# A nanobody against a DUF5615 protein

The binder covers a surface made of a short helix, an exposed strand and the loops beside them, with greasy side chains lying among arginines. That surface belongs to a DUF5615 domain-containing protein from the Terrabacteria group. All structures and binding outcomes here are computer predictions, not measurements.

Target: MRLLLDAHFDPAVARTLRERGHDVMAAVDLGPEVYQASDAELLEFAAAESRALVTRNVRDFVLLHAEWLAQERSHAGIILVHTRTIPQGERGAEIRALERLLRKPPAVDLADSVIWLRP

Starting nanobody: QVQLVESGGGLVQPGGSLRLSCAASGIISDTVLPGWYRQAPGKQRELVARSFDDGDTYYADSVKGRFTISRDNDKSTVYLQMNSLKPEDTAVYYCNILWLDDETGFLLASWGQGTQVTVSS

Numbering runs sequentially along each chain, without an antibody scheme. The nanobody's CDR2 loop lies against the target helix at Arg59, Val62 and Leu63 and reaches target His82 and Arg84. CDR3 pairs with the target strand at Val114 and Trp116. Every mutation is in the binder, and each candidate is built from and compared with the current lead, initially the starting nanobody.

## The helix face and the strand edge

What does Phe52→Trp + Tyr58→Met + Phe106→Lys do?

Prediction: Computed binding goes down sharply. In the lead, CDR2's Phe52 and Tyr58 rest on the target helix, while CDR3's Phe106 nestles among target Pro106, Val108, Leu110, Ser113 and Ile115. Lysine brings charge to that mostly nonpolar patch, a plausible cost, but the candidate has no reliable pose to inspect.

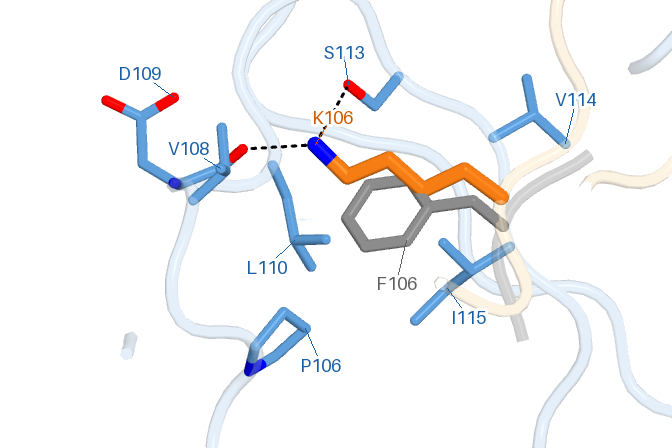
Phe106→Lys near target Pro106, Leu110 and Ile115, with the old side chain gray, the new one orange and target residues blue. Here and below, any dashes link polar atoms that lie close in one sampled model; the text follows the consensus of the predictions, so the two can differ.

How does Leu98→Met + Phe106→Trp fare?

Prediction: It is expected to be a weaker binder. CDR3's Leu98 only grazes target Val62. Tryptophan keeps position 106 aromatic but may be too large for its patch, although the uncertain pose leaves either mutation suspect.

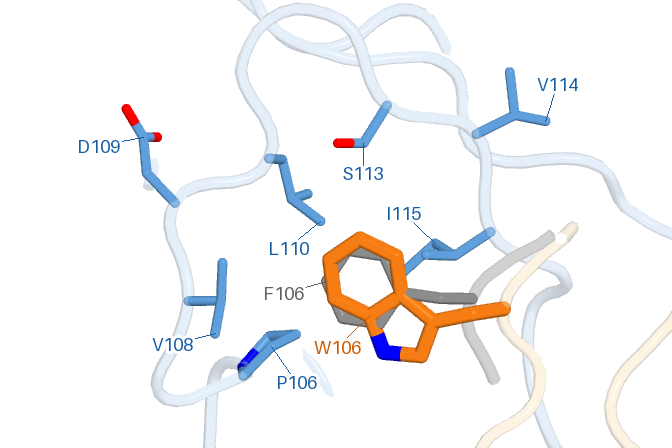
Phe106→Trp beside target Val108, Leu110 and Ile115.

What about Asp53→Tyr + Asp101→Glu + Gly105→Met?

Prediction: The combination is expected to hurt badly. Tyrosine removes the charge with which Asp53 pairs with target Arg84, and may upset its hydrogen bond to His82. Asp101 has no lasting contact. Gly105 bonds backbone to backbone with target Trp116, where a side chain might disturb the loop. The new placement is unresolved.

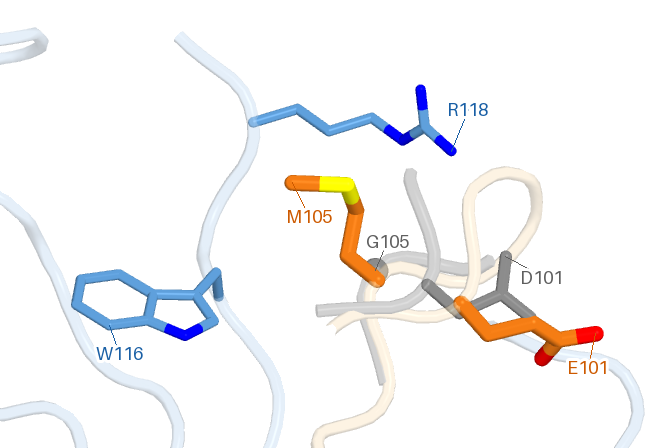
Gly105→Met and Asp101→Glu with target Trp116 and Arg118.

Where does Tyr58→Lys + Leu107→Ile lead?

Prediction: It is predicted to bind much more weakly, with no dependable pose. Lysine replaces a ring on target Leu63 and puts positive charge near Arg59. Leu107 meets target Val114 through both backbone and side chain, an arrangement that isoleucine's earlier branching could strain.

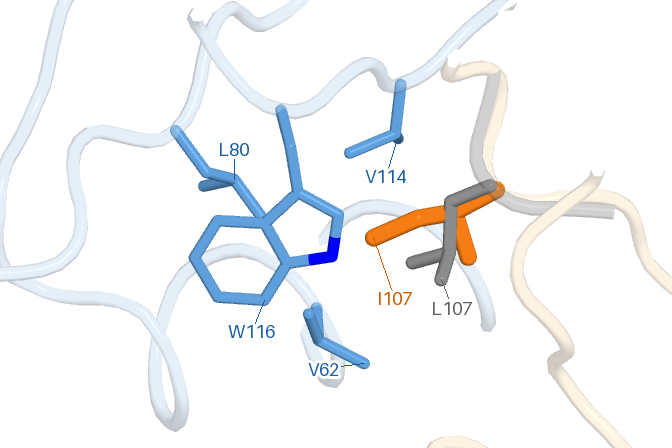
Leu107→Ile near target Val62, Val114 and Trp116.

## CDR2 and the helix

What happens with Phe52→Trp + Asp53→Tyr + Tyr58→Met, all in CDR2?

Prediction: Computed binding falls steeply. Residues touching both the helix and the target's His82 and Arg84 change together. Added bulk and a lost salt bridge could each matter, but the model cannot place this binder with confidence.

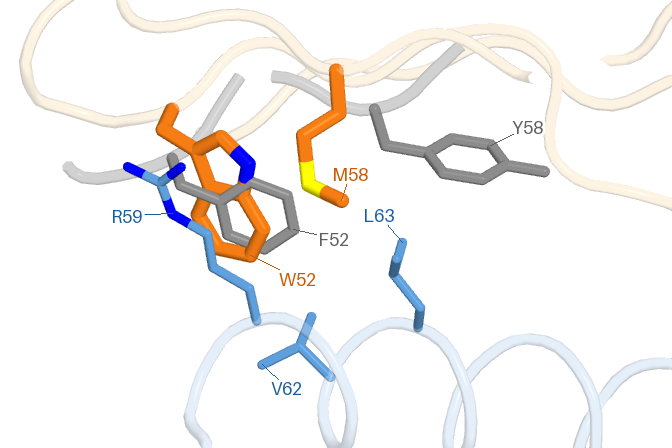
Phe52→Trp and Tyr58→Met against target Arg59, Val62 and Leu63.

And with Tyr58→Asn + Leu98→Tyr?

Prediction: The pair is predicted to impair binding severely. Asparagine offers target Leu63 a small polar group in place of a ring, while tyrosine may crowd Val62. Without a trustworthy pose, both explanations are conjecture.

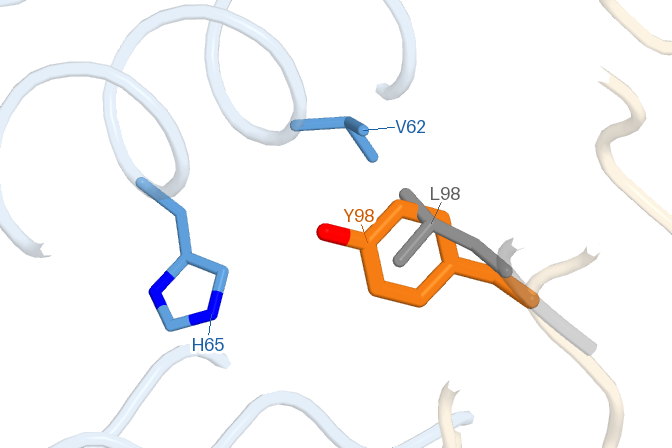
Leu98→Tyr beside target Val62 and His65.

What follows from Phe52→His + Asp54→Leu + Asp101→Tyr?

Prediction: This is expected to be a far weaker binder. Histidine is a more polar partner than phenylalanine for target Val62 and Leu63. Neither aspartate has a steady contact, though removing both reduces the negative charge facing an arginine-bearing surface. The pose is again uncertain.

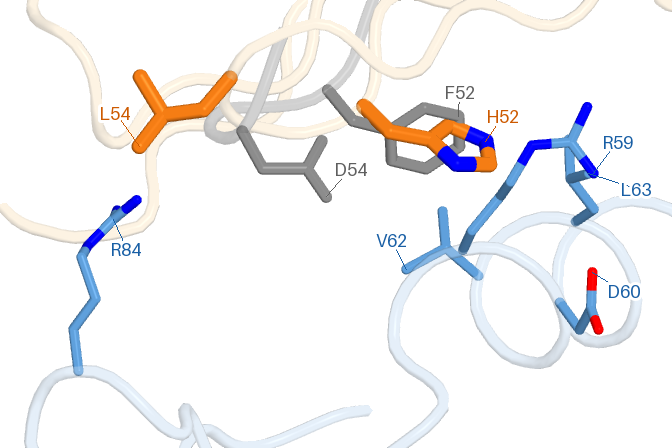
Phe52→His and Asp54→Leu, laid onto the earlier design's pose, near target Arg59, Val62, Leu63 and Arg84.

## Around Arg59 and Trp116

How does Leu33→Phe + Asp56→Glu + Leu100→Val compare?

Prediction: Computed binding goes up. In CDR1, Leu33 merely brushes target Val62, whereas Phe33 lies against Trp116. Val100 keeps the CDR3 contact with that tryptophan, and Glu56 rests along target Arg59 where Asp56 forms a salt bridge. Better coverage of Trp116 may explain the gain, but no mutation is isolated. All three pass into the new lead.

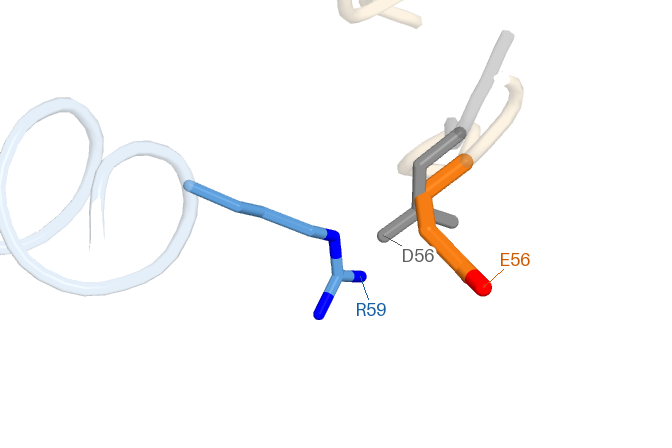
Asp56→Glu beside target Arg59.

What does Glu56→Ser + Asp101→Tyr bring?

Prediction: It is predicted to bind more weakly. Ser56 hydrogen-bonds to target Arg59 but gives up glutamate's length and charge. Position 101 stays out of steady contact. A new hydrogen bond need not repay what a mutation takes away.

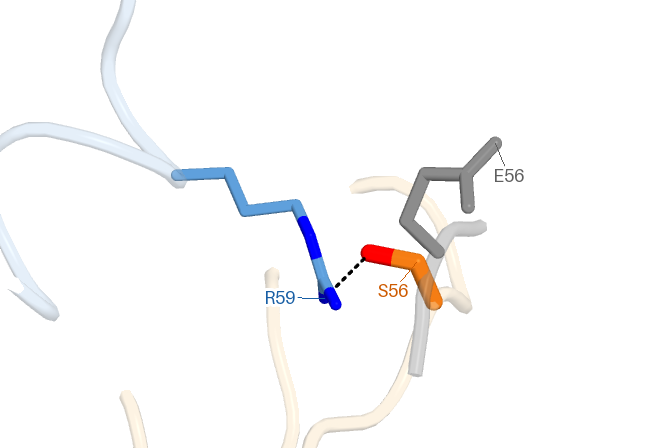
Glu56→Ser beside target Arg59.

What is the effect of Phe52→Gly alone?

Prediction: It is expected to hurt. Glycine loses the ring's contacts with target Arg59, Val62 and Leu63. Binder Phe33 and Arg50 pick up Val62 and Leu63 respectively, apparently without making up the loss. This single mutation shows that the side chain at 52 contributes in the model.

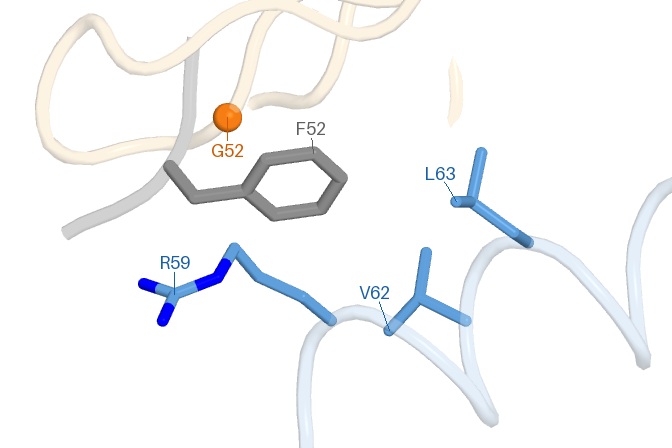
Phe52→Gly facing target Arg59, Val62 and Leu63.

How about Tyr58→Arg + Leu107→Ile?

Prediction: Computed binding goes down. Arg58 still touches target Leu63 and forms a salt bridge with Asp60, but it also sits near the like-charged Arg59. Ile107 keeps its hold on target Val114 and adds Trp116. Repulsion or altered branching may outweigh the added contacts.

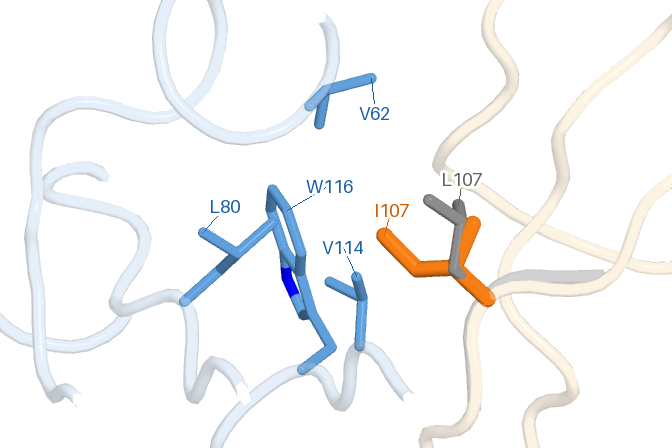
Leu107→Ile among target Val62, Leu80, Val114 and Trp116.

What does Tyr58→Ala do on its own?

Prediction: Computed binding stays about level, and the current lead keeps its tyrosine. Alanine still reaches target Leu63, and binder Asp54 now touches Arg59. The ring seems dispensable here, so its removal is a doubtful explanation for the earlier losses.

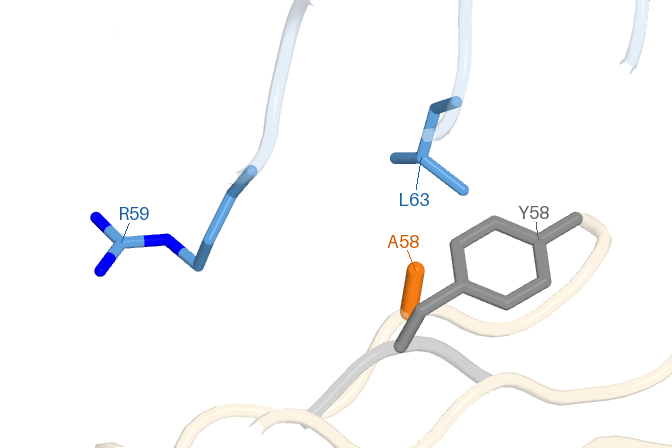
Tyr58→Ala near target Arg59 and Leu63.

What comes of Thr31→Val + Phe33→Ile + Val100→Leu?

Prediction: The set is predicted to impair binding. All three positions touch target Trp116 in the lead. Now Ile33 loses contact, Val31 only skims it and Leu100 stays against it. Asp102 gains a backbone hydrogen bond to target Arg118, but thinner coverage of the tryptophan probably matters more.

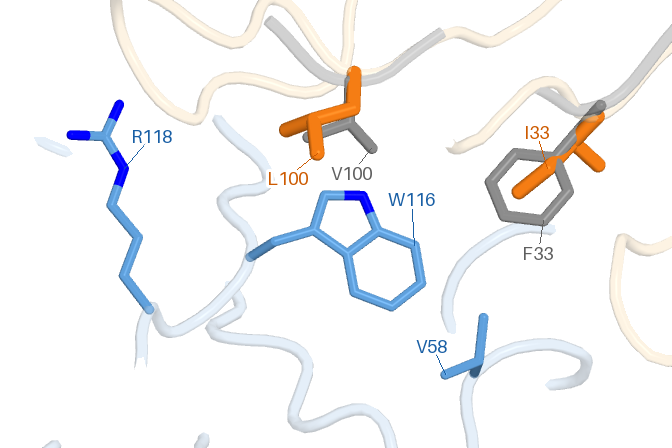
Val100→Leu and Phe33→Ile near target Val58, Trp116 and Arg118.

## From the Pro106 loop to His82

How does Phe106→Ser fare?

Prediction: It is predicted to bind far more weakly, and no convincing pose remains. Serine is too small and polar to replace a ring among target Pro106, Val108, Leu110 and Ile115. With nothing else changed, this marks Phe106 as a likely anchor.

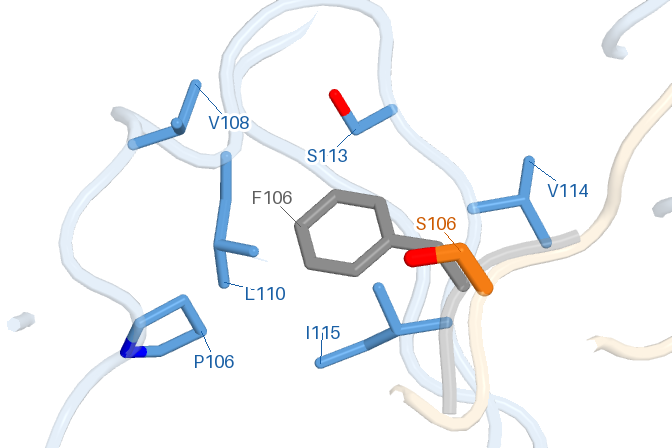
Phe106→Ser beside target Pro106, Val108, Leu110 and Ile115.

What about Thr31→Val + Thr57→Val?

Prediction: The pair is expected to help greatly, and both join the current lead. Each swaps a hydroxyl for a methyl group. Position 31 still rests on target Trp116, and position 57 still only brushes Arg59, so the contacts do not explain the size of the gain. A greasier partner may suit the tryptophan, but Val31 also appears in a weaker candidate, alongside Ile33 and Leu100, and neither valine is tested alone.

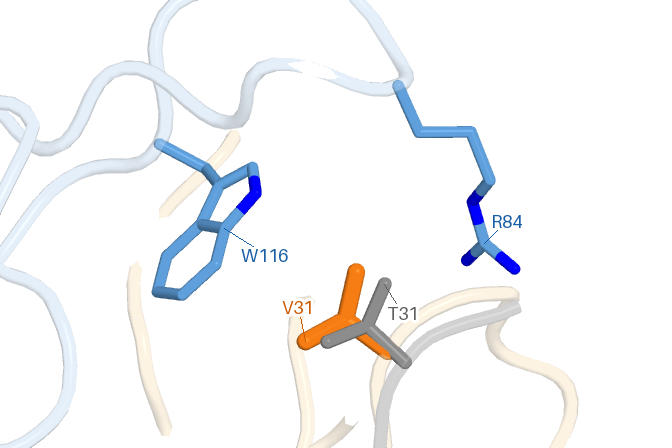
Thr31→Val near target Trp116 and Arg84.

And Asp53→Leu?

Prediction: This is expected to be a stronger binder, and it becomes the lead. Asp53, which starts out bonded to target His82 and Arg84, by now only grazes His82. Leucine lies against both His82 and Trp116, probably a better use of the position. Binder Asp30 also gains a salt bridge to target Arg118, while Phe33 loses contact with target Val58.

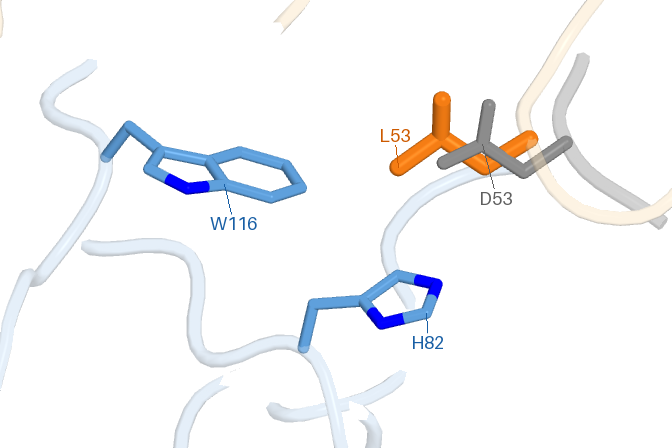
Asp53→Leu with target His82 and Trp116.

## The Arg118 and Val62 sides

What does Asp30→Glu + Leu107→Ile do?

Prediction: Computed binding drops a long way. Glu30 keeps CDR1's negative charge but loses the salt bridge to target Arg118. Ile107 holds Val114 and adds Trp116, and Phe33 gains target Val58 and Val62, yet Phe106 slips off Val108. The lost bridge and a shifted anchor are both plausible causes.

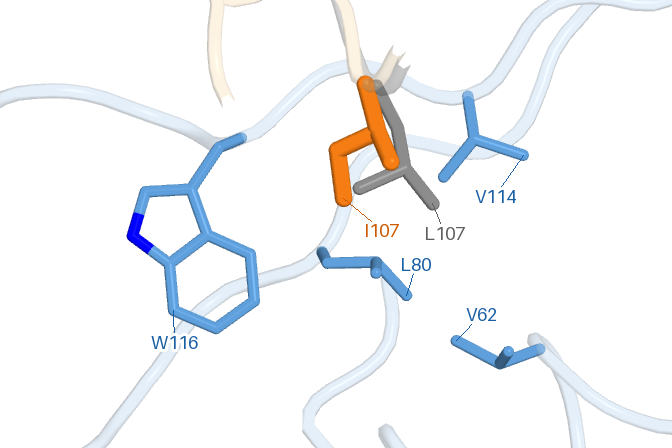
Leu107→Ile beside target Val114 and Trp116.

Where does Asp30→Trp + Phe52→Trp + Val100→Glu leave things?

Prediction: It is expected to be a much weaker binder. Trp30 cannot form the salt bridge to target Arg118, Trp52 adds bulk at the helix, and Glu100 puts charge where valine meets Trp116. No reliable pose helps to separate these effects.

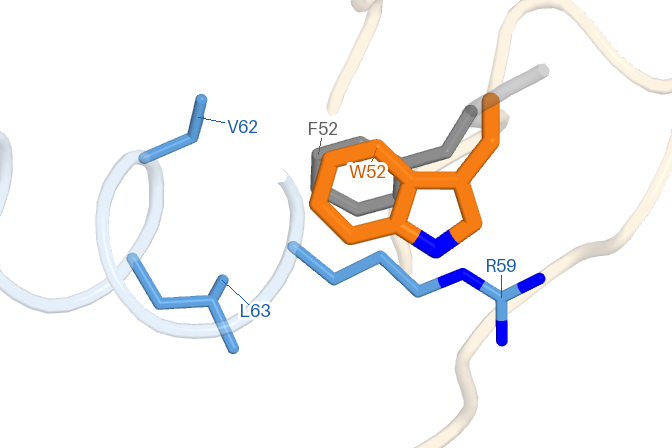
Phe52→Trp facing target Arg59, Val62 and Leu63.

How does Phe52→Trp + Leu98→Phe compare?

Prediction: It is predicted to bind more weakly. Trp52 keeps the same helix partners, and Phe98 settles on target Val62 and Ala66. Binder Leu47 and Leu107 gain helix contacts, while Tyr58 leaves Leu63. The larger rings may rearrange the fit without improving it, though the contacts give no clear cause.

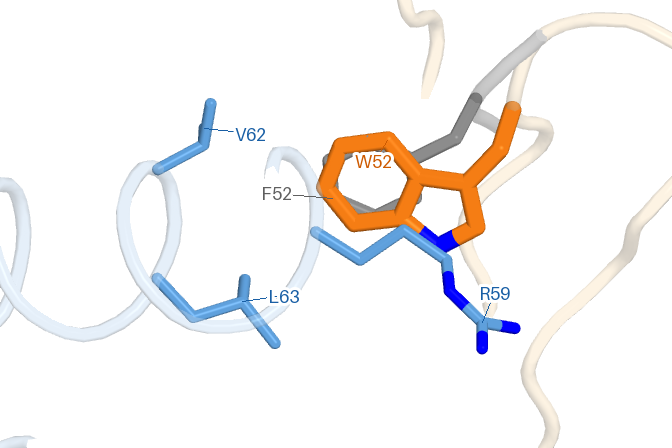
Phe52→Trp on target Arg59, Val62 and Leu63.

## The whole interface

The best design carries Thr31→Val + Leu33→Phe + Asp53→Leu + Asp56→Glu + Thr57→Val + Leu100→Val. It is predicted to bind far more tightly than the start, with a confidently modelled interface.

Final nanobody: QVQLVESGGGLVQPGGSLRLSCAASGIISDVVFPGWYRQAPGKQRELVARSFLDGEVYYADSVKGRFTISRDNDKSTVYLQMNSLKPEDTAVYYCNILWVDDETGFLLASWGQGTQVTVSS

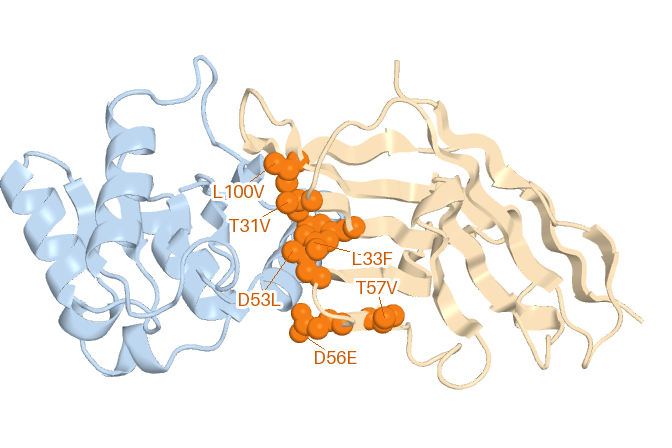
The final complex, with the target pale blue, the binder pale orange and side chains that differ from the start as orange spheres.

What does this target want? The predictions favor phenylalanine at binder position 106, in the nonpolar patch beside the strand, and at 52, on the helix. They favor surrounding target Trp116 with nonpolar side chains, here Val31, Phe33, Leu53 and Val100, while Gly105 and Leu107 pair with the strand's backbone. Val57 accompanies the largest gain, with its own role unresolved.

Acidic side chains meet the target's arginines in the best model: Asp30 and Asp102 pair with Arg118, Asp54 bonds to Arg84 and His82, and Glu56 lies along Arg59. Position 58 tolerates alanine as well as tyrosine.

The predictions argue most directly against stripping the ring from 52 or 106. Tryptophan at either position, larger residues at 98, positive charge at 58 and isoleucine at 107 also appear only in candidates with weaker computed binding, although always alongside other mutations.